# Nanobody variants against a DNA base-flipping protein

The target, a DNA base-flipping protein: MDNHDSFPQRVYQILAAIPEGYVTTYGDIALLAGSPRAARQVGGVLKRLPEGSRLPWHRVVNRMGLLSLTGPDFLRQRAALVAEGIPVSGDGQIDMARYRWRI

The starting nanobody, numbered sequentially along its chain: EVQLVESGGGLVQPGGSLRLSCAASGRTSSIWISAWYRQAPGKGRELVAGISSGGFIFYADSVKGRFTISRDNAKNTLYLQMNSLRPEDTAVYYCAAFARLPGASEDDYQLVTGYWGQGTLVTVSS

In silico complex, binder last:
Amino acid sequence: MDNHDSFPQRVYQILAAIPEGYVTTYGDIALLAGSPRAARQVGGVLKRLPEGSRLPWHRVVNRMGLLSLTGPDFLRQRAALVAEGIPVSGDGQIDMARYRWRI
Amino acid sequence: EVQLVESGGGLVQPGGSLRLSCAASGRTSSIWISAWYRQAPGKGRELVAGISSGGFIFYADSVKGRFTISRDNAKNTLYLQMNSLRPEDTAVYYCAAFARLPGASEDDYQLVTGYWGQGTLVTVSS
Repeated sequence: MDNHDSFPQRVYQILAAIPEGYVTTYGDIALLAGSPRAARQVGGVLKRLPEGSRLPWHRVVNRMGLLSLTGPDFLRQRAALVAEGIPVSGDGQIDMARYRWRI
Repeated sequence: EVQLVESGGGLVQPGGSLRLSCAASGRTSSIWISAWYRQAPGKGRELVAGISSGGFIFYADSVKGRFTISRDNAKNTLYLQMNSLRPEDTAVYYCAAFARLPGASEDDYQLVTGYWGQGTLVTVSS
């Protein structure tokens, strides 16, 4: 069956599927969306999400396991992850061996 | 609201095949993504495969080429054909559906909720 969803729609669909208590990377989303070199474009799609979105954008980190946002957005992402039971260091580091969604 | 019931699990030898089914009922027209997850003992729940309402299909790397997700919209049933099964595929397999909340439009897909089945056990052992 041919896929006719746009790249942003595929990103949103994958976002919705990330289980609570886990994180994934921009690269993993790009891979699942069928565009494995498009991690930067995934970041752009997530940046356009409205403030009140219930899609779990907070579960997306860079490949080193670091929160890539800064300032108030970093604090917001960190708080959301901690609320799900995912420890985040002061530098924004997550134990990817333990918390990375296996895809 | 959506209810999901998995079936088709069982004991199979390595190299064997199984077909899992997930019957959906309720407000099934609101389903945006359907997916299979699995959870092995002592491990986290992981993706197996997903299919969107628009026909976008995605697989975990570990199952590509061996597993096929499909759906029959007339029966509101999601399938997972599992071929070339390995001992590491042993897990409880869960069906999940991610539906737009009541009243949501195409542009409100940010308002999504998830429904889960009870799971069906697949054991791959000699």

None of these binders was made or tested, so all structures and binding outcomes are computed predictions.

## Step 1

In the starting design, our first reference, CDR3 residue Q110 rests against target P50, S53 and L55 and forms a backbone hydrogen bond with R54. How would you rate Q to V at position 110?

Result: Most likely neutral for predicted binding, so the reference stays. V110 keeps only the contact with target L55. The contacts do not explain why the losses cost so little.

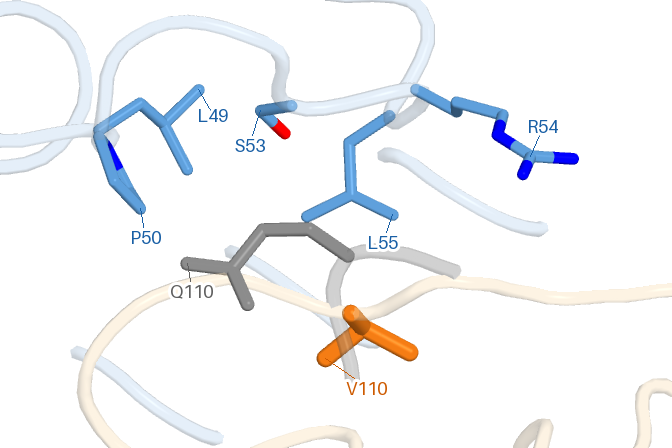
Q to V at position 110, with the old side chain gray, the new one orange and target P50, S53, R54 and L55 blue. Each close-up shows one of several predicted models, with close polar atoms joined by dashes; the discussion ignores those that don't recur across predictions.

## Step 2

In CDR2, binder F56 lies against target N3, D5, R10, I14 and A33. What's the binding outcome of F to R at position 56?

Result: A large predicted reduction, and the mutation is dropped. The variant cannot be placed reliably on the target. A positive charge probably suits neither the nonpolar surface nor nearby target R10.

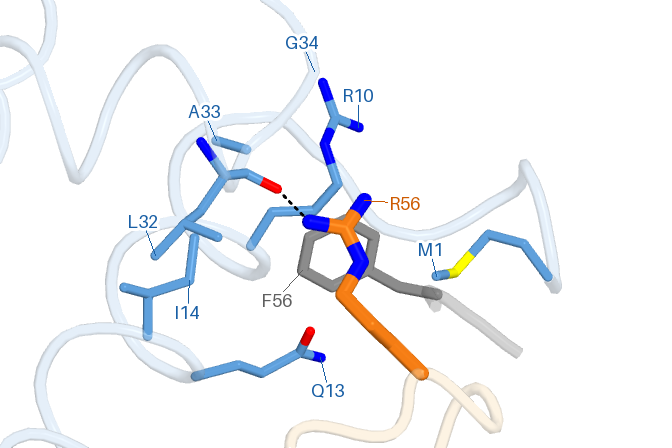
F to R at position 56, with target R10, Q13, I14, L32 and A33.

## Step 3

Binder V112, in CDR3, only grazes target A16 and L55. What is the impact of V to E at position 112 on binding strength?

Result: Predicted binding strength decreases sharply, and V112 stays. No dependable model of the complex emerges. A carboxylate would likely give up water beside these nonpolar residues without gaining a partner.

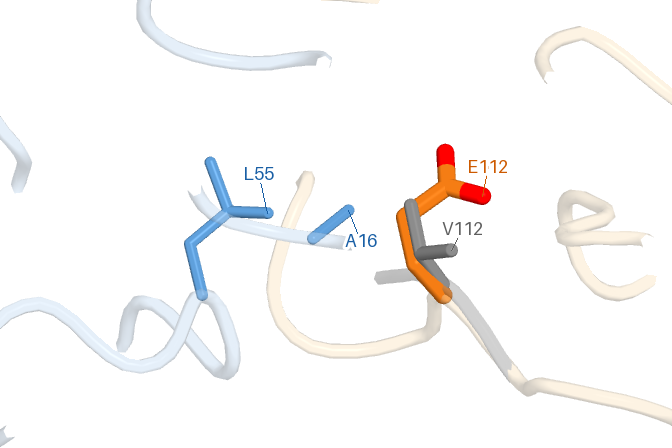
V to E at position 112, overlaid on the reference pose beside target A16 and L55.

## Step 4

In CDR2, binder S52 hydrogen-bonds to target D5 and touches Q13. How would you rate S to T at position 52?

Result: Beneficial, by prediction, and this variant becomes the reference. T52 keeps both interactions. Binder W32 and G54 gain backbone hydrogen bonds to target Q13 and D5, respectively, while binder F56 loses touch with target I14. Threonine retains the hydroxyl, and its added methyl may steady the loop.

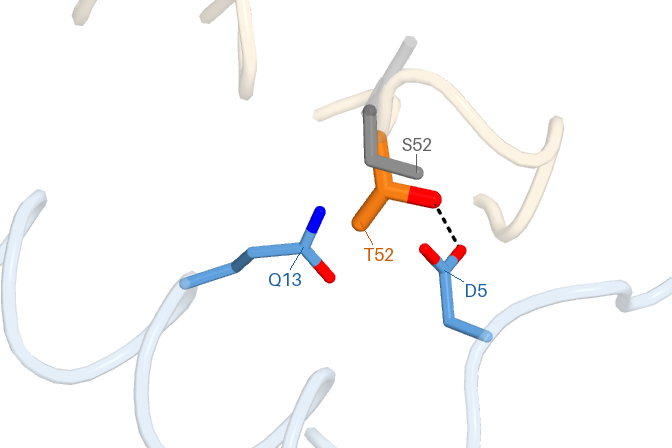
S to T at position 52, with target D5 and Q13.

## Step 5

Binder F58, in CDR2, sits against target I14 and L32. What's the binding outcome of F to R at position 58?

Result: A steep reduction in modelled binding, so F58 stays. The variant has no trustworthy placement, plausibly because a charged group replaces a ring that covered hydrophobic side chains.

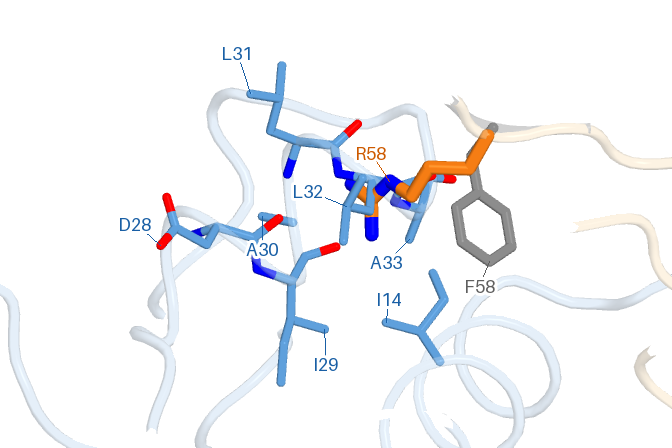
F to R at position 58, overlaid on the reference pose near target I14, L31, L32 and A33.

## Step 6

In the reference, CDR3 residue F98 contacts target A16 and A17. How does F to W at position 98 affect binding strength?

Result: Predicted strength is essentially unaffected, and the reference keeps F98. W98 holds both contacts and hydrogen-bonds to the backbone of target A16, while binder Y37 gains contact with target W101. The larger ring seems to fit, though its new bond may only replace one with water.

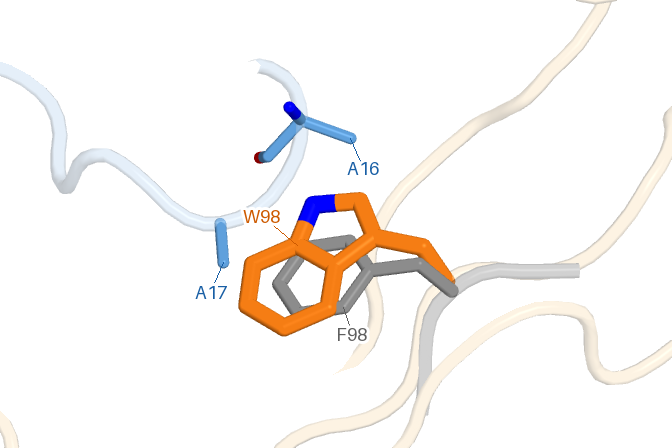
F to W at position 98, with target A16 and A17.

## Step 7

Binder F56 now touches target N3, R10, L32 and A33. How would you rate F to S at position 56?

Result: Very harmful, the prediction says, and the mutation is set aside. The bound arrangement becomes uncertain. Serine is probably too small and polar to replace the ring's packing.

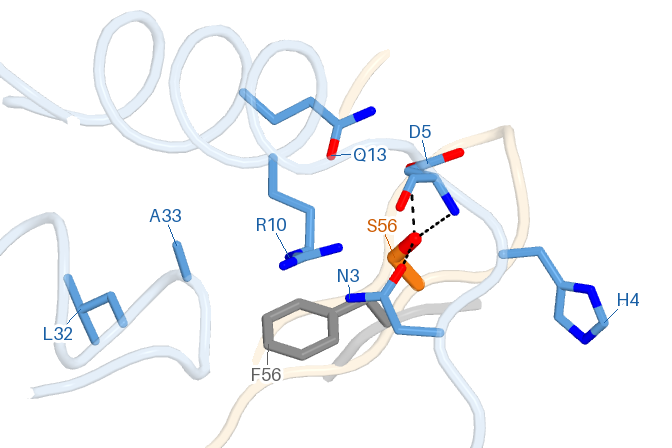
F to S at position 56, with target N3, R10, L32 and A33.

## Step 8

In CDR1, binder W32 leans on target Y12 and Q13, with a backbone hydrogen bond to the latter. What's the binding outcome of W to Q at position 32?

Result: A predicted reduction, so W32 stays. Q32 keeps the hydrogen bond but loses the packing. Binder S53 gains a hydrogen bond to target Q13, and binder L101 and Q110 reach target R54 and L55, respectively. These gains apparently cannot make up for the broad indole surface.

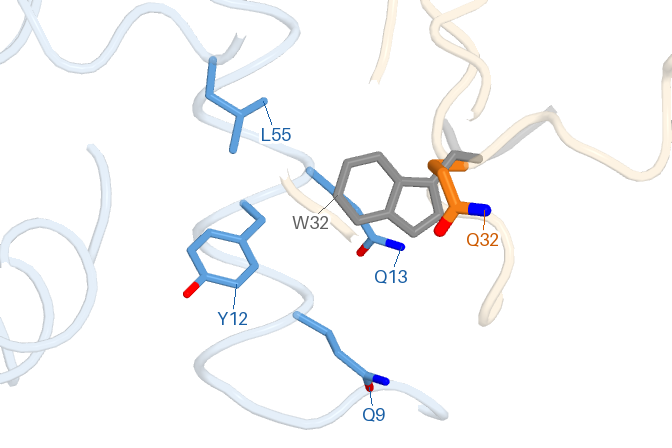
W to Q at position 32, with target Q9, Y12, Q13 and L55.

## Step 9

Binder T52 hydrogen-bonds to target D5 and rests on Q13. What is the impact of T to Q at position 52 on binding strength?

Result: Computed binding strength decreases greatly, and T52 is retained. No convincing complex is found. Glutamine can hydrogen-bond too, but is probably too long for a site that accepts serine and threonine.

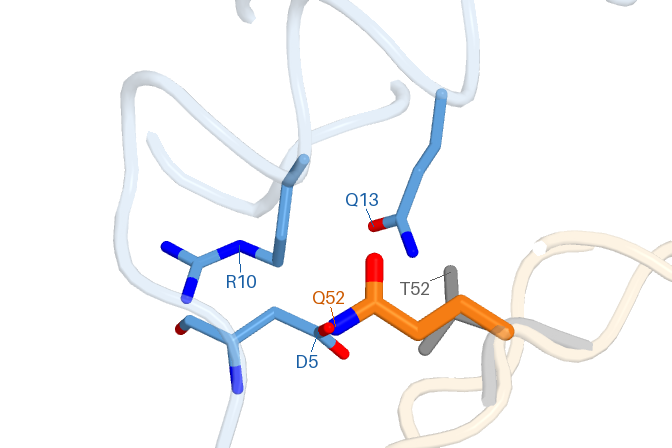
T to Q at position 52, overlaid on the reference pose beside target D5, R10 and Q13.

## Step 10

Binder Y109, in CDR3, contacts target Y12 and L55. How would you rate Y to I at position 109?

Result: Most likely neutral for predicted binding, so the reference keeps Y109. I109 preserves both contacts and adds target L49. Nonpolar bulk appears to be enough here, with or without a ring.

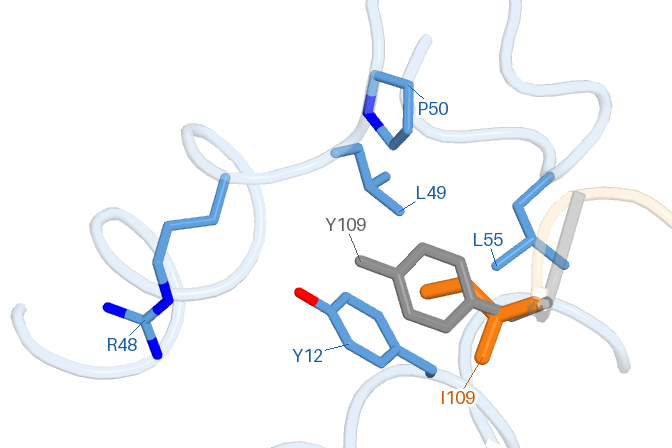
Y to I at position 109, with target Y12, L49, P50 and L55.

## Step 11

Binder F58 covers target I14 and L32. What's the binding outcome of F to L at position 58?

Result: A large expected reduction, and F58 remains. The model cannot settle on a bound position. Since leucine is also hydrophobic, the site seems to need the reach or flat shape of the ring.

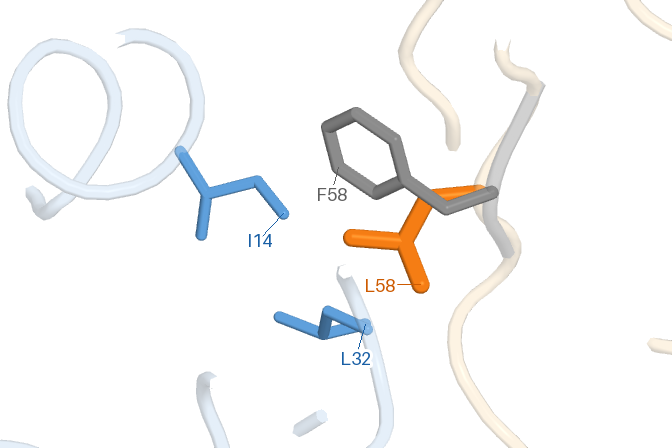
F to L at position 58, overlaid on the reference pose beside target I14 and L32.

## Step 12

With T52 in the reference, binder F56 meets target N3, R10, L32 and A33. How does F to R at position 56 affect binding strength in this setting?

Result: Predicted strength again decreases sharply, and the reference is unchanged. As in step 2, the placement is unreliable, suggesting that T52 cannot offset trading the ring for a charge.

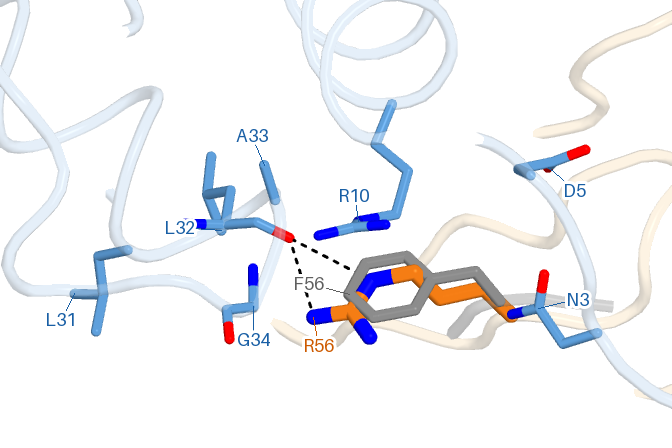
F to R at position 56, with target N3, D5, R10, L32 and A33.

## Step 13

Binder V112 sits against target L55. How would you rate V to M at position 112?

Result: Very harmful to modelled binding, so V112 stays. M112 contacts target A16 instead of L55, and binder G54 loses its backbone hydrogen bond to target D5. Methionine and glutamate are both longer than valine, so this spot may need a compact side chain.

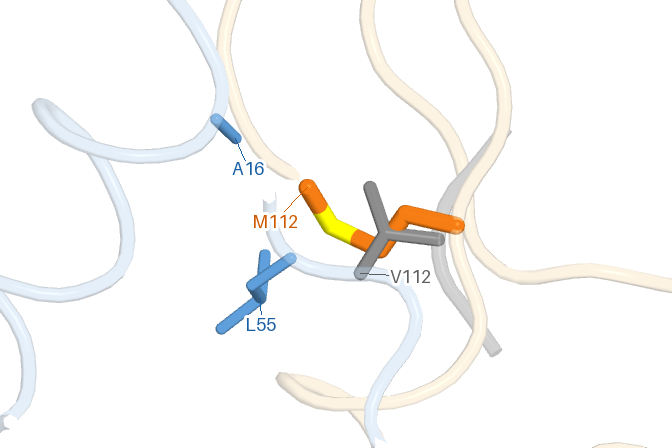
V to M at position 112, with target A16 and L55.

## Step 14

In the present reference, binder Q110 touches target P50 and S53. What's the binding outcome of Q to V at position 110?

Result: A predicted improvement, and V110 joins T52 in the reference. V110 gives up those contacts but forms a backbone-to-backbone hydrogen bond with target R54. Binder W32 gains target A16, and binder F56 loses target N3.

Valine favors an extended backbone, which may help this pairing when the surroundings allow. The same mutation is neutral in step 1, where the binder has S52, so its value appears to depend on context.

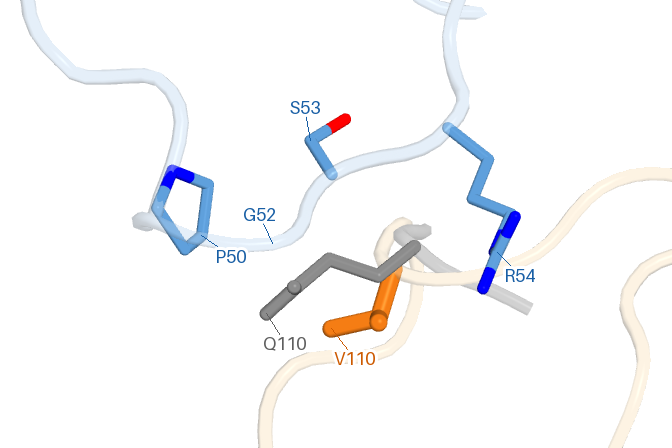
Q to V at position 110, with target P50, G52, S53 and R54.

## Step 15

Binder F56 now rests on target R10 and A33. What is the impact of F to T at position 56 on binding strength?

Result: Expected binding strength decreases steeply, and F56 is kept. The variant lacks a credible bound structure. Threonine fares like serine and arginine, pointing to the lost aromatic surface as the shared cause.

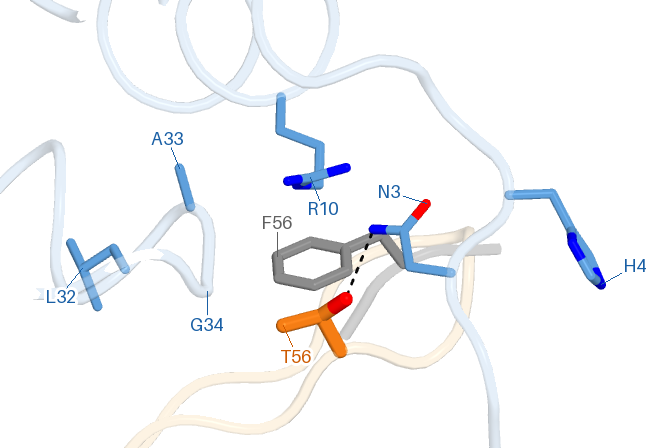
F to T at position 56, with target H4, R10, L32 and A33.

## Step 16

Binder L111, in CDR3, lies against target R54. How would you rate L to G at position 111?

Result: Beneficial, by prediction, and G111 enters the reference. It only brushes target R54 and L55, but neighboring binder V112 gains contact with target A16. Glycine's flexibility may let the loop settle more snugly.

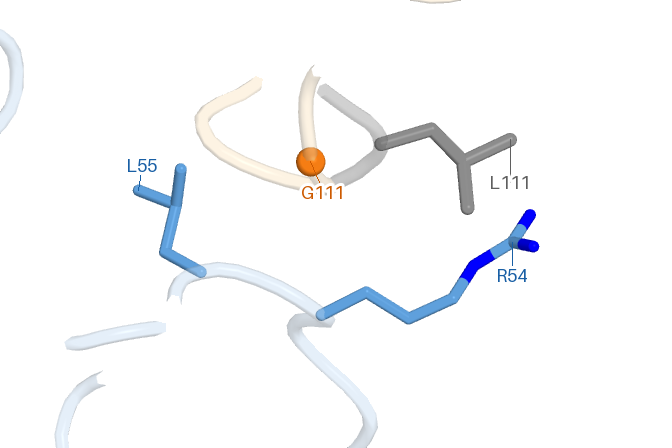
L to G at position 111, with target R54 and L55.

## Step 17

In CDR3, binder D108 makes only glancing contact with target P50. What's the binding outcome of D to V at position 108?

Result: No meaningful shift is predicted, so D108 stays. V108 has no consistent target contact, and binder D61 loses its backbone hydrogen bond with target I103. Position 108 is probably too peripheral to matter much.

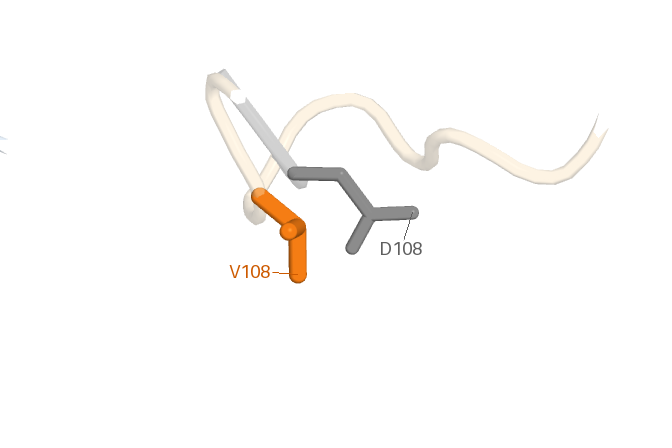
D to V at position 108, with no target residue near enough to be drawn.

## Step 18

Binder G54, in CDR2, lightly touches target N3, H4 and D5. How does G to Y at position 54 affect binding strength?

Result: Predicted strength decreases greatly, and G54 remains. The complex cannot be modelled with confidence. Tyrosine may crowd the target's N-terminal segment or distort a turn that relies on glycine.

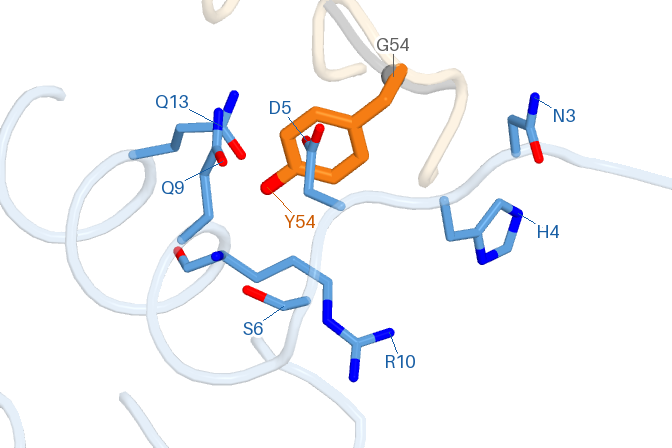
G to Y at position 54, overlaid on the reference pose near target N3, H4, D5 and R10.

## Step 19

Binder F98 rests against target A17. How would you rate F to T at position 98?

Result: Very harmful to predicted binding, and the mutation is dropped. T98 touches target A16 instead. Binder R45 and Y109 lose their packing against target Y22 and P50, respectively, and binder D61 loses its backbone bond with target I103. Given that tryptophan is tolerated, a large ring here may support the wider interface.

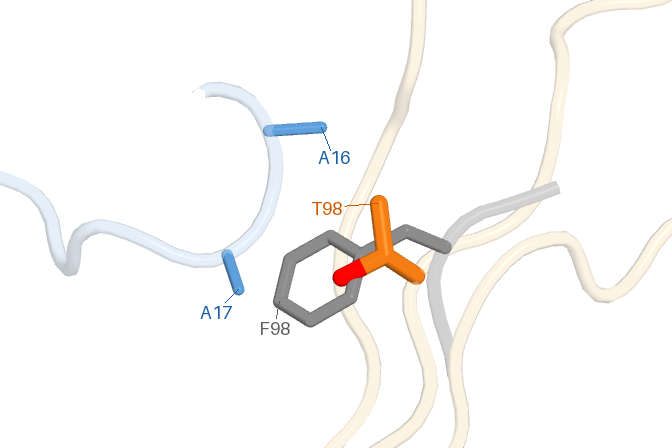
F to T at position 98, with target A16 and A17.

## The highest-ranked design

The best variant carries S to T at position 52, Q to V at position 110 and L to G at position 111. Its predicted binding ranks far above that of the start, and its interface is modelled with confidence.

Its sequence: EVQLVESGGGLVQPGGSLRLSCAASGRTSSIWISAWYRQAPGKGRELVAGITSGGFIFYADSVKGRFTISRDNAKNTLYLQMNSLRPEDTAVYYCAAFARLPGASEDDYVGVTGYWGQGTLVTVSS

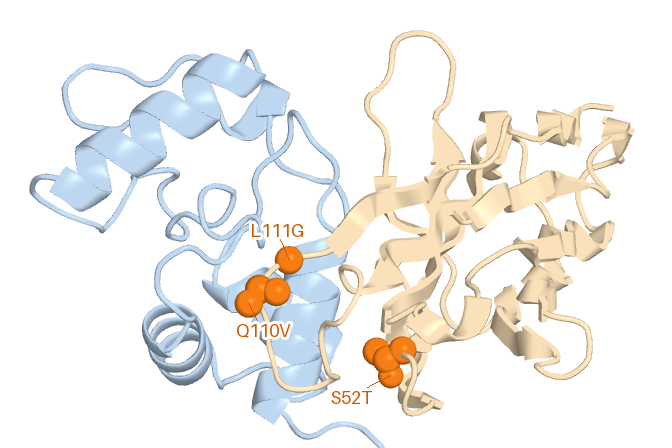
The whole final complex, with the target pale blue, the binder pale orange and the side chains that differ from the start as orange spheres.

## What this target wants from a binder

The predictions favor aromatic side chains against the target's helices: binder W32 on target Y12 and Q13, F56 on target R10 and A33, F58 on target I14 and L32, and F or W at position 98 on target A17. They also favor a short hydroxyl-bearing residue at binder position 52, preferably threonine, to bond with target D5, and glycine over tyrosine at position 54.

In CDR3, the preferred combination is V110 pairing with the backbone of target R54, a flexible G111, and a compact V112 against target A16 and L55. Binder position 109 accepts Y or I, and position 108 accepts D or V. Framework residues Y37, R45, E46, L47, A60 and D61 add modelled contacts, chiefly with target Y22 and W101 to I103, though no step tests their importance.

The predictions argue against replacing the rings at binder positions 32, 56, 58 and 98 with polar or charged residues, or even with leucine at 58. They also disfavor long or bulky side chains at positions 52, 54 and 112.